# Mutating a minibinder against a Sel1 repeat protein

The target is a Sel1 repeat family protein from Pseudomonadota.

Target sequence: MKRVLPALAGLLLAGGAAAAADEGDLSYRSHIDSPRRFKCLYGYAADKTGDHAAAIRIFEDCIARWNDVYSMIWLAQILETGIGTPRDPVRAARLMERGAQVENDAHASLARYHWGVVLAQGRGVPADLPRARYWLRRAAAEGVADAAEFLQTIDTNEANP

Starting binder: MSDSAFRSSRARRIVEALLDILESRHGLEFLSENPELVDEAEEMLERLSGYPSVPASDVERIRRFIRRARR

In silico complex, binder last:
């Protein structure tokens, strides 16, 4: 419909290679306000290619619009590392906690793993091993192998103080 | 060449990022649970496939994930 006809113009597709290269707006910044959820994947591409500011803005909008757990995880990692933004481990922890509590998102189990690790290590929150074990066991039961592996390190460290 | 090389390089990077996401542990489930995202991903993939720096093999890998997600 409208986004196919005006944006892709059939003449441009018939007109040659330059038309194909210039058709879409590949700018990360132009996708920040997009109402289409695909932009959440585009935020990952922005971060990986060094446009951390656009990535942050995209992820924030994705979280606001769709409670998108994928975006929560990546934004939290940006905030913990402080690449492209001041480090903010407290906000990162809050995002991981929020993602862990989402029930119907493909990345929720991964968020539960990350939240469990955050709780175990006290990153941006006070350390809380009982809560960490709860979330890590849940993530492991849901198929996150790294969560099962991390639980073993917690158990080993407590057995060998 | 009015920024065609720049846009082609960015298209390749976007395709690489899509492969990273889709070939991750949760990529197929992510697409399967978001049917509107599958349509959007296919539309974007077809646009990206028109850029010279995007390998046809990468396009086909993403296309396979899209087909699986629709089952």
């Amino acid at each position: 419909m409208k986004r196919v006809l005006p944006a892709l113009a059939g003449l441009l597709l018939a007109g040659g290679a330059a038309a194909a290269a210039d058709e879409g707006d590949l700018s990360y910044r132009s996708h920040i306000d997009s109402p289409r959820r695909f932009k959440c994947l585009y935020g990952y591409a922005a971060d990986k290619t060094g446009d951390h500011a656009a990535a942050i803005r995209i992820f924030e909008d994705c979280i606001a619009r769709w409670n998108d757990v994928y975006s929560m995880i990546w934004l939290a990692q940006i905030l913990e590392t402080g690449i492209g933004t001041p480090r903010d481990p407290v906000r990162a922890a809050r995002l991981m906690e929020r993602g862990a509590q989402v029930e119907n998102d493909a990345h929720a189990s991964l968020a539960r793993y990350h939240w469990g690790v955050v709780l175990a290590q006290g990153r941006g929150v006070p350390a809380d091993l009982p809560r960490a074990r709860y979330w890590l066991r849940r993530a492991a039961a849901e198929g996150v192998a790294d969560a099962a592996e991390f639980l073993q390190t917690i158990d080993t460290n407590e057995a060998n103080p | 060449m009015s920024d065609s090389a720049f846009r082609s390089s960015r298209a390749r990077r976007i395709v690489e990022a899509l492969l990273d996401i889709l070939e991750s542990r949760h990529g197929l489930e992510f697409l399967s649970e978001n049917p509107e995202l599958v349509d959007e991903a296919e539309e974007m993939l077809e646009r990206l496939s028109g850029y010279p720096s995007v390998p046809a093999s990468d396009v086909e890998r993403i296309r396979r994930f899209i087909r699986r997600a629709r089952r």

All structures, and the effect of every mutation, come from computer prediction rather than measurement.

## The first and third helices

Is Ala17Arg harmful or helpful to the complex? Harmful, the prediction says, so the starting design remains the baseline. In the binder's first helix, Ala17 lies against the target's Tyr44 and Ala45. With arginine, no reliable pose emerges, which suggests too little room for a long side chain.

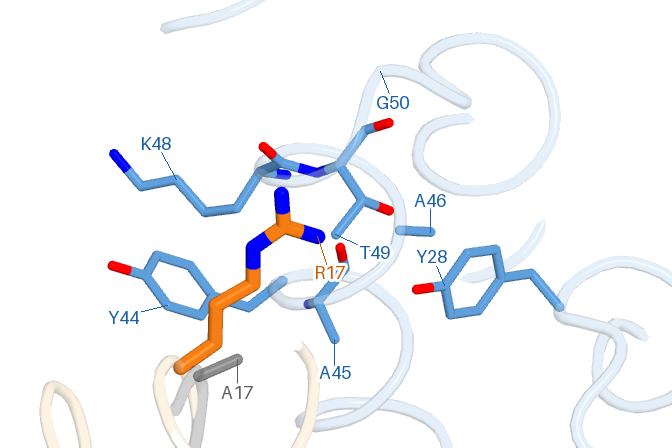
Ala17Arg overlaid on the earlier pose near target Tyr44, Ala45 and Lys48, with the old side chain gray, the new one orange and target residues blue. In every panel, a dashed line is a polar contact in that particular model; the description keeps to bonds found in a majority of the models.

Does Glu40Val cost us anything in binding? Yes, predicted binding falls sharply. From the third helix, Glu40 forms a salt bridge with target Arg36 and hydrogen-bonds to the backbone of Arg37 and Phe38. Valine's side chain can do neither, which probably explains why the variant has no convincing placement.

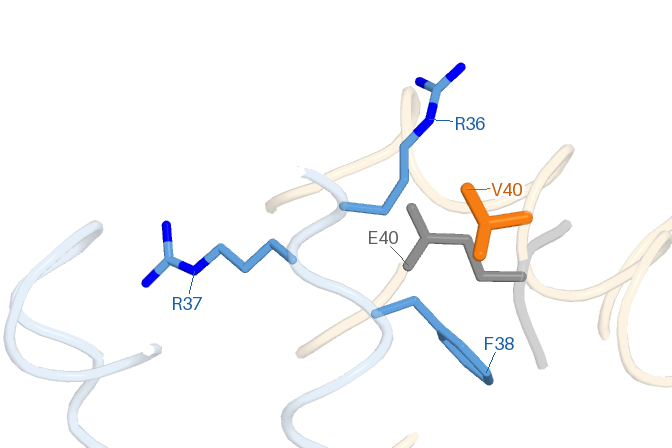
Glu40Val beside target Arg36, Arg37 and Phe38.

## Around the target's His107 and Tyr70

Could His26Gly with Glu33Gln weaken the interaction? Unlikely; it should strengthen in the model, and this variant becomes the baseline. The binder's loop residue His26 rests on target His107 and Leu110, whereas glycine only grazes Ala106 and His107. In the second helix, Gln33 keeps glutamate's hydrogen bond to the target's Ala106 backbone. The pose shifts, and neither mutation can be credited alone.

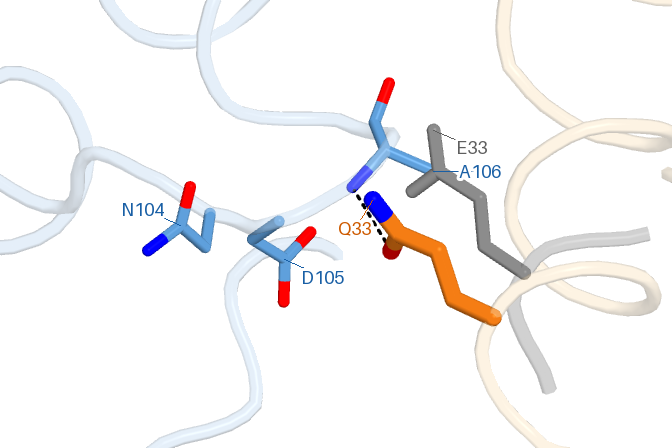
Glu33Gln beside target Asn104, Asp105 and Ala106.

Is Phe30Tyr harmful or helpful? It is predicted to help, and joins the baseline. The second-helix ring still sits against target Leu41 and His107, while its new hydroxyl hydrogen-bonds to Asp68. Adding a polar bond without giving up packing is the likely advantage.

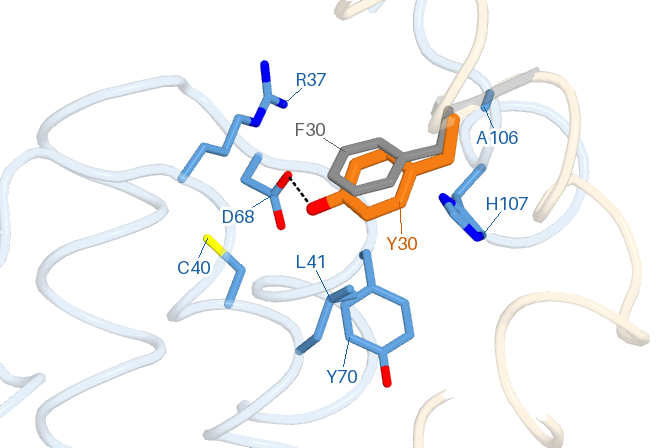
Phe30Tyr among target Leu41, Asp68 and His107.

Do Arg7Leu and Ile21Asp together cost any binding? Yes, modelled binding drops, and the pair is discarded. In the first helix, Leu7 gives up arginine's salt bridge to target Glu23, though it reaches Leu26. Asp21 gains a hydrogen bond to target Tyr70 but loses isoleucine's contact with Leu41. The binder's Leu18 also leaves target Phe38 and Leu41. Either mutation could be responsible.

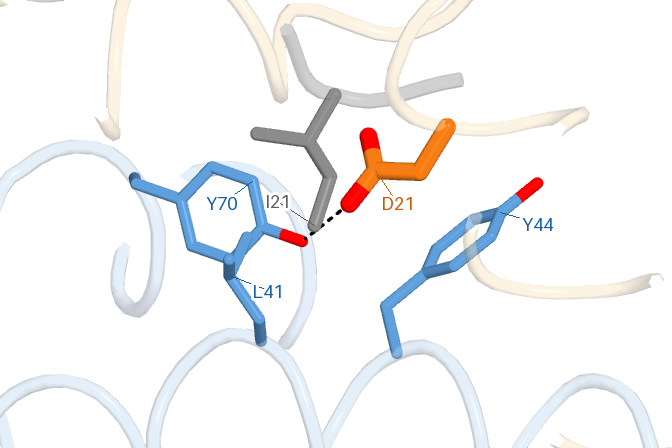
Ile21Asp near target Leu41, Tyr44 and Tyr70.

Could Arg25Asn weaken the interaction? Yes, weakening is predicted, so the baseline stands. From the end of the first helix, Arg25 hydrogen-bonds to the backbone of target Glu142 and Gly143 and leans on Val144. Asparagine seems too short for those bonds, and only brushes target His107 and Val144.

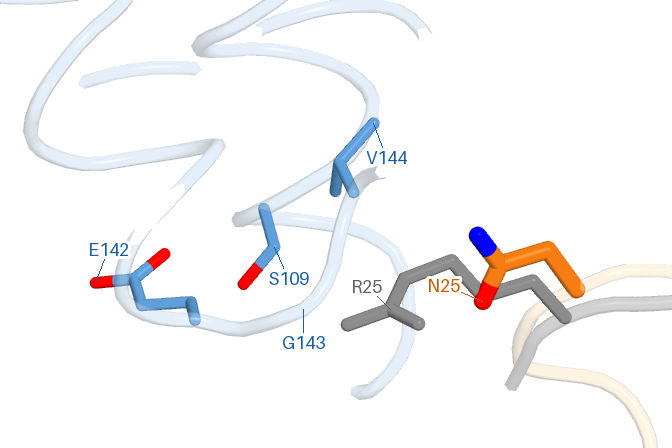
Arg25Asn near target Glu142, Gly143 and Val144.

## Beside the target's Asp25

Is Arg47Lys harmful or helpful? Neither; it is computed to be roughly neutral and is not adopted. Lysine keeps the positive charge at this third-helix position, and with it the salt bridge to target Asp25.

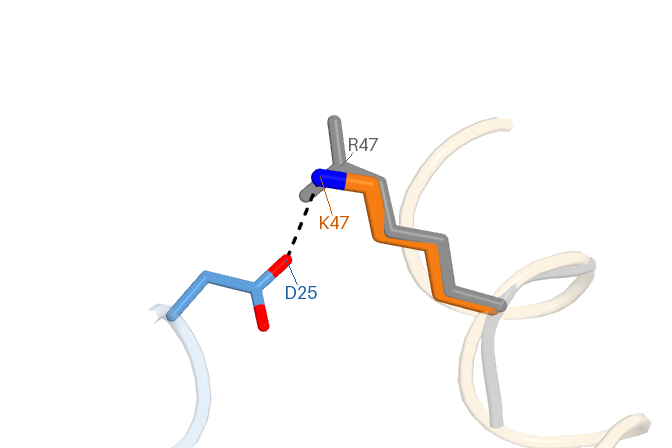
Arg47Lys beside target Asp25, with the old binder overlaid on the new pose.

Does Arg47Phe cost anything? No, predicted binding holds, though the baseline keeps arginine. Phenylalanine trades the salt bridge for packing against target Asp25 and Leu26. Either the new packing compensates or the bridge contributes little.

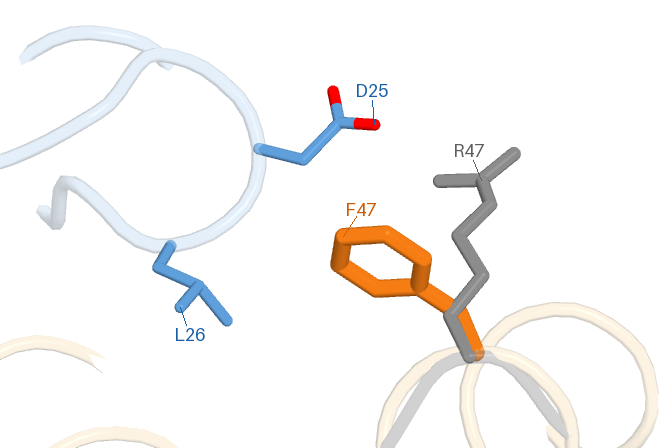
Arg47Phe beside target Asp25 and Leu26, with the old binder overlaid on the new pose.

## The second helix and its neighbours

Could Leu18Ile with Tyr30Glu weaken the interaction? Yes, severely in the prediction, and both are left behind. In the first helix, Ile18 keeps leucine's contact with target Phe38 but not Leu41. Glu30 pairs with target Arg37, yet loses the ring's packing on Leu41 and puts a negative charge near Asp68 and Asp105. Repulsion is a plausible contributor, although the mutations are not separated.

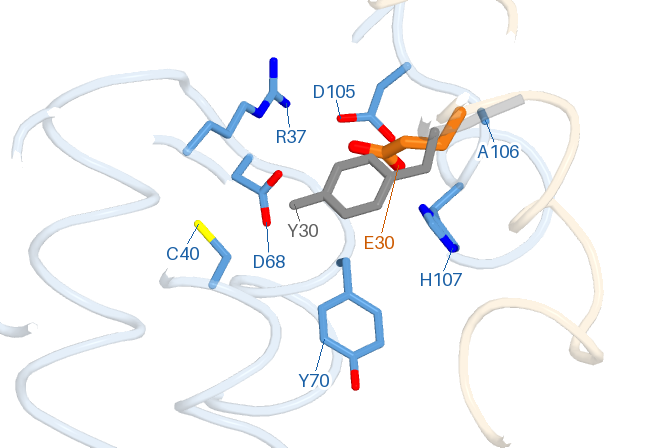
Tyr30Glu among target Arg37, Asp68, Asp105 and His107.

Is combining Arg7Phe, Ile21Phe, Tyr30Leu and Glu40Leu harmful or helpful? Very harmful by prediction, leaving the baseline unchanged. The variant finds no dependable pose. It removes the charges that pair with target Glu23 and Arg36 and the hydroxyl that bonds to Asp68, while adding bulk near Tyr44. The earlier Glu40Val result makes Glu40Leu one suspect.

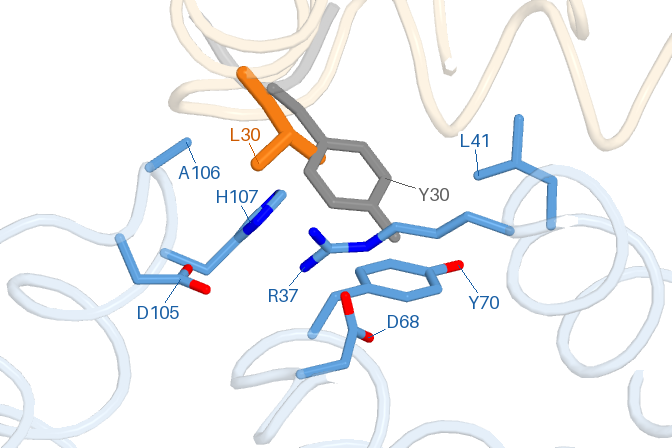
Tyr30Leu overlaid on the earlier pose near target Leu41, Asp68 and His107.

Do Arg10Gln, Ala17Glu, Gly26Ala and Gln33Met cost any binding? Yes, the computed loss is large, and none is kept. In the first helix, Gln10 hydrogen-bonds to the backbone of target Leu26 but loses arginine's contact with Tyr28, while Glu17 extends to target Lys48. Ala26 touches target His107. Met33 lies along target Asn104 to Ala106 without glutamine's hydrogen bond. Crowding at binder position 17 may contribute, but the contacts single out no cause.

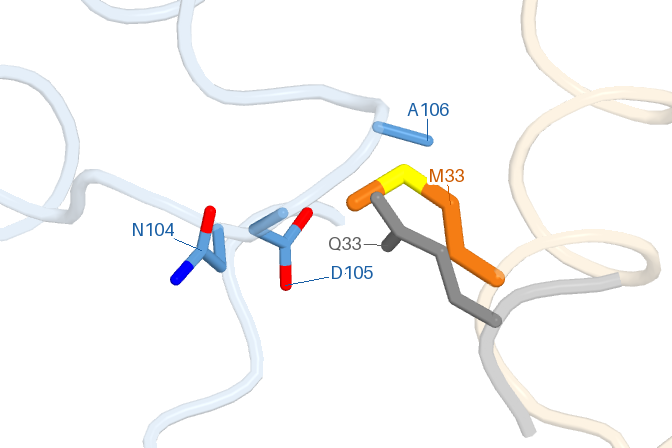
Gln33Met beside target Asn104, Asp105 and Ala106.

Could Tyr30Thr weaken the interaction? Yes, it is expected to weaken it greatly, so tyrosine stays. Threonine loses the packing on target Leu41 and the bond to Asp68, and hardly reaches Ala106 and His107. This lone mutation suggests that a hydroxyl is little use here without a ring to position it and fill the space.

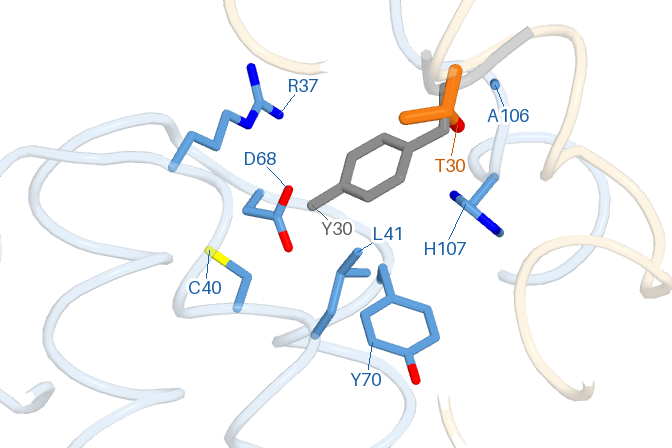
Tyr30Thr near target Leu41, Asp68, Ala106 and His107.

## Along the target's Phe38, Tyr44 and Tyr70

Is combining Arg10Phe, Ile21Asp, Arg25Asn and Ala41Leu harmful or helpful? Helpful in the model, and all four enter the baseline. Phe10 takes over arginine's contacts with target Leu26 and Tyr28, and the binder's Leu41, in the third helix, offers target Phe38 more nonpolar surface than alanine. Asp21 hydrogen-bonds to target Tyr70, while Asn25 rests on Trp74 and makes a backbone hydrogen bond with His107.

Ile21Asp appeared in a weaker variant earlier, and Arg25Asn was unfavorable alone. Their effects may depend on the surrounding residues, or the other mutations may outweigh them.

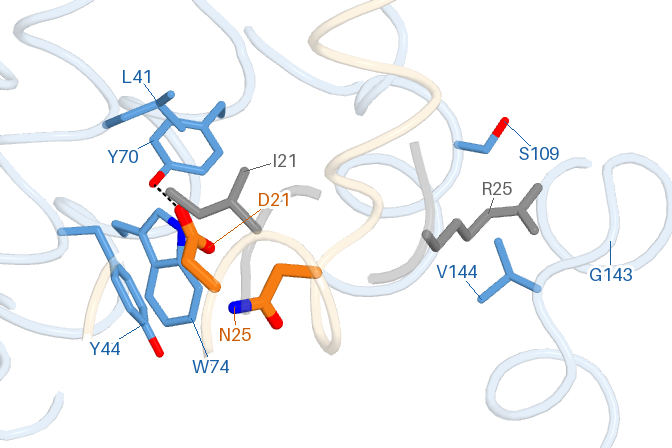
Ile21Asp and Arg25Asn near target Leu41, Tyr44, Tyr70 and Trp74.

Do Asp20Glu and Glu40Phe cost any binding? Yes, a great deal of predicted binding is lost, and the baseline stands. No trustworthy pose remains. Glu20 lengthens a first-helix side chain that hydrogen-bonds to target Tyr44, and Phe40 cannot reproduce glutamate's polar bonds around target Arg36. The latter fits the other replacements of Glu40, though Asp20Glu may share the blame.

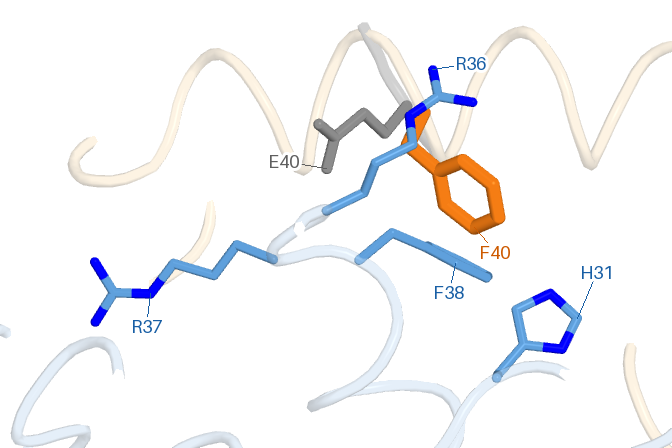
Glu40Phe overlaid on the earlier pose near target Arg36, Arg37 and Phe38.

Could Arg13Tyr, Ala17Arg, Gln33Glu and Leu41Ile weaken the interaction? Yes, the predicted weakening is large, and the set is dropped. The binder docks differently. Its first-helix residue 13 moves from target Thr49 to Asp68, Tyr70 and His107, the site Tyr30 occupies in the baseline. Arg17 leaves target Ala45 and lands near the like-charged Arg37. The binder's Glu33 and Ile41 make no lasting contact. New contacts apparently fail to make up for the lost arrangement.

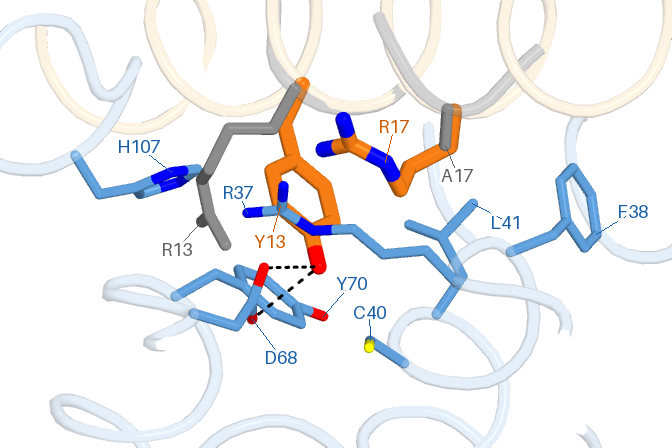
Arg13Tyr and Ala17Arg near target Arg37, Phe38, Asp68 and Tyr70, with the old binder overlaid on the new pose.

Is Leu37Val harmful or helpful? Helpful, as computed, and it is carried forward. This third-helix residue keeps its contacts with target Arg37 and Leu41 and adds Phe38. The binder's Tyr30 also gains a hydrogen bond to target Arg37, although its Leu18 loses touch with target Leu41. The shorter side chain may let the surfaces settle together more closely.

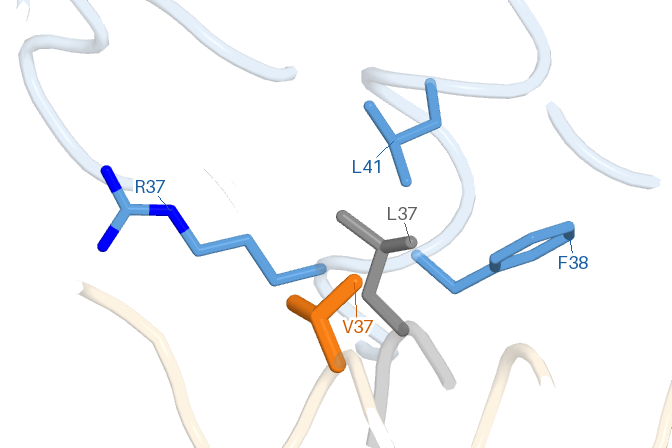
Leu37Val against target Arg37, Phe38 and Leu41.

Do Phe6Thr and Gly26Leu cost anything? No, modelled binding is about the same, and neither is adopted. Binder position 6 has no stable target contact with either residue. The binder's Leu26 retains glycine's backbone hydrogen bond with target His107 and adds packing on Tyr70, Trp74, His107 and Leu110. The contacts do not explain why this brings no gain.

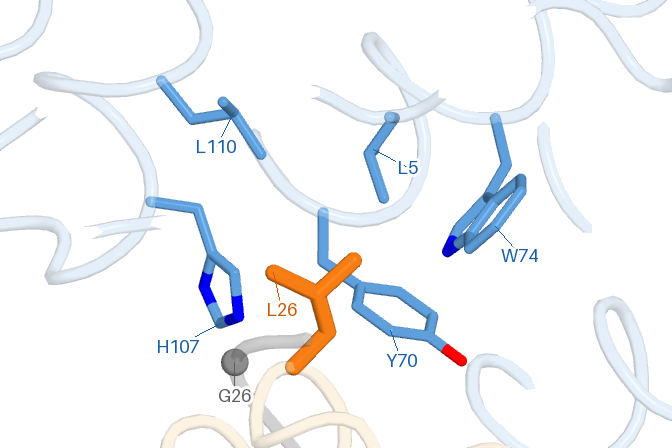
Gly26Leu among target Tyr70, Trp74, His107 and Leu110.

Could Ile14Tyr, Asp21Trp, Asn25Phe and Tyr30Val weaken the interaction? Yes, heavily according to the prediction, so the baseline is retained. The pose shifts, and in the first helix Tyr14 keeps isoleucine's contact with target Tyr42 but loses Tyr28. Trp21 and Phe25 give up hydrogen bonds to target Tyr70 and Tyr44, respectively. Val30 touches only target Ala106 and His107, without tyrosine's bonds to Arg37 and Asp68. That echoes Tyr30Thr, but the other mutations may matter too.

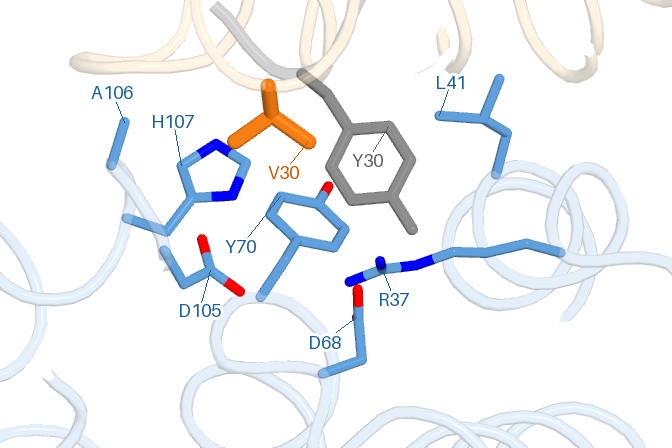
Tyr30Val near target Arg37, Asp68, Ala106 and His107.

## The interface as a whole

The best design carries Arg10Phe, Ile21Asp, Arg25Asn, His26Gly, Phe30Tyr, Glu33Gln, Leu37Val and Ala41Leu. Its interface is confidently modelled, and its predicted binding is far better than the starting binder's.

Final binder: MSDSAFRSSFARRIVEALLDDLESNGGLEYLSQNPEVVDELEEMLERLSGYPSVPASDVERIRRFIRRARR

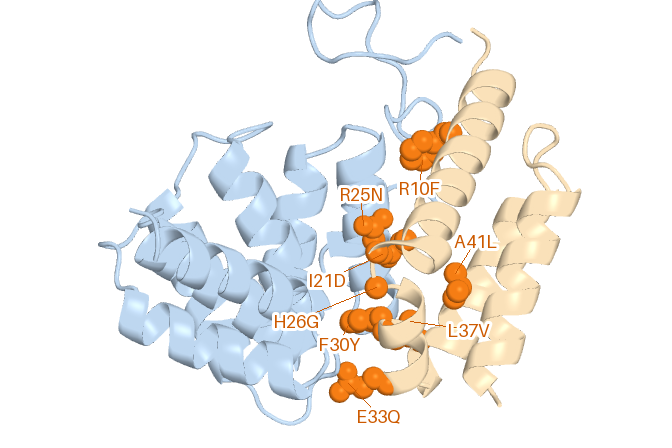
The final complex, with the target pale blue, the binder pale orange and side chains that differ from the start as orange spheres.

The predictions most clearly favor two binder residues. Glu40 bonds to target Arg36 and the neighbouring backbone, and Tyr30 packs among target Leu41, Tyr70 and His107 while bonding to Arg37 and Asp68. They also favor a small residue at binder position 17, facing target Ala45, and valine over leucine at 37.

With less direct support, they favor nonpolar side chains at binder positions 10, 14, 41 and 44, covering target Leu26, Tyr28, Phe38 and Tyr42. Short polar residues at 20, 21 and 25 together bond to target Tyr44 and Tyr70, and Gln33 bonds to the target backbone at Asn104 and Ala106. Binder positions 26 and 47 appear more forgiving.

The predictions argue against a nonpolar residue at binder position 40, losing the ring at 30, or a long charged side chain at 17, even when the change offers a new contact.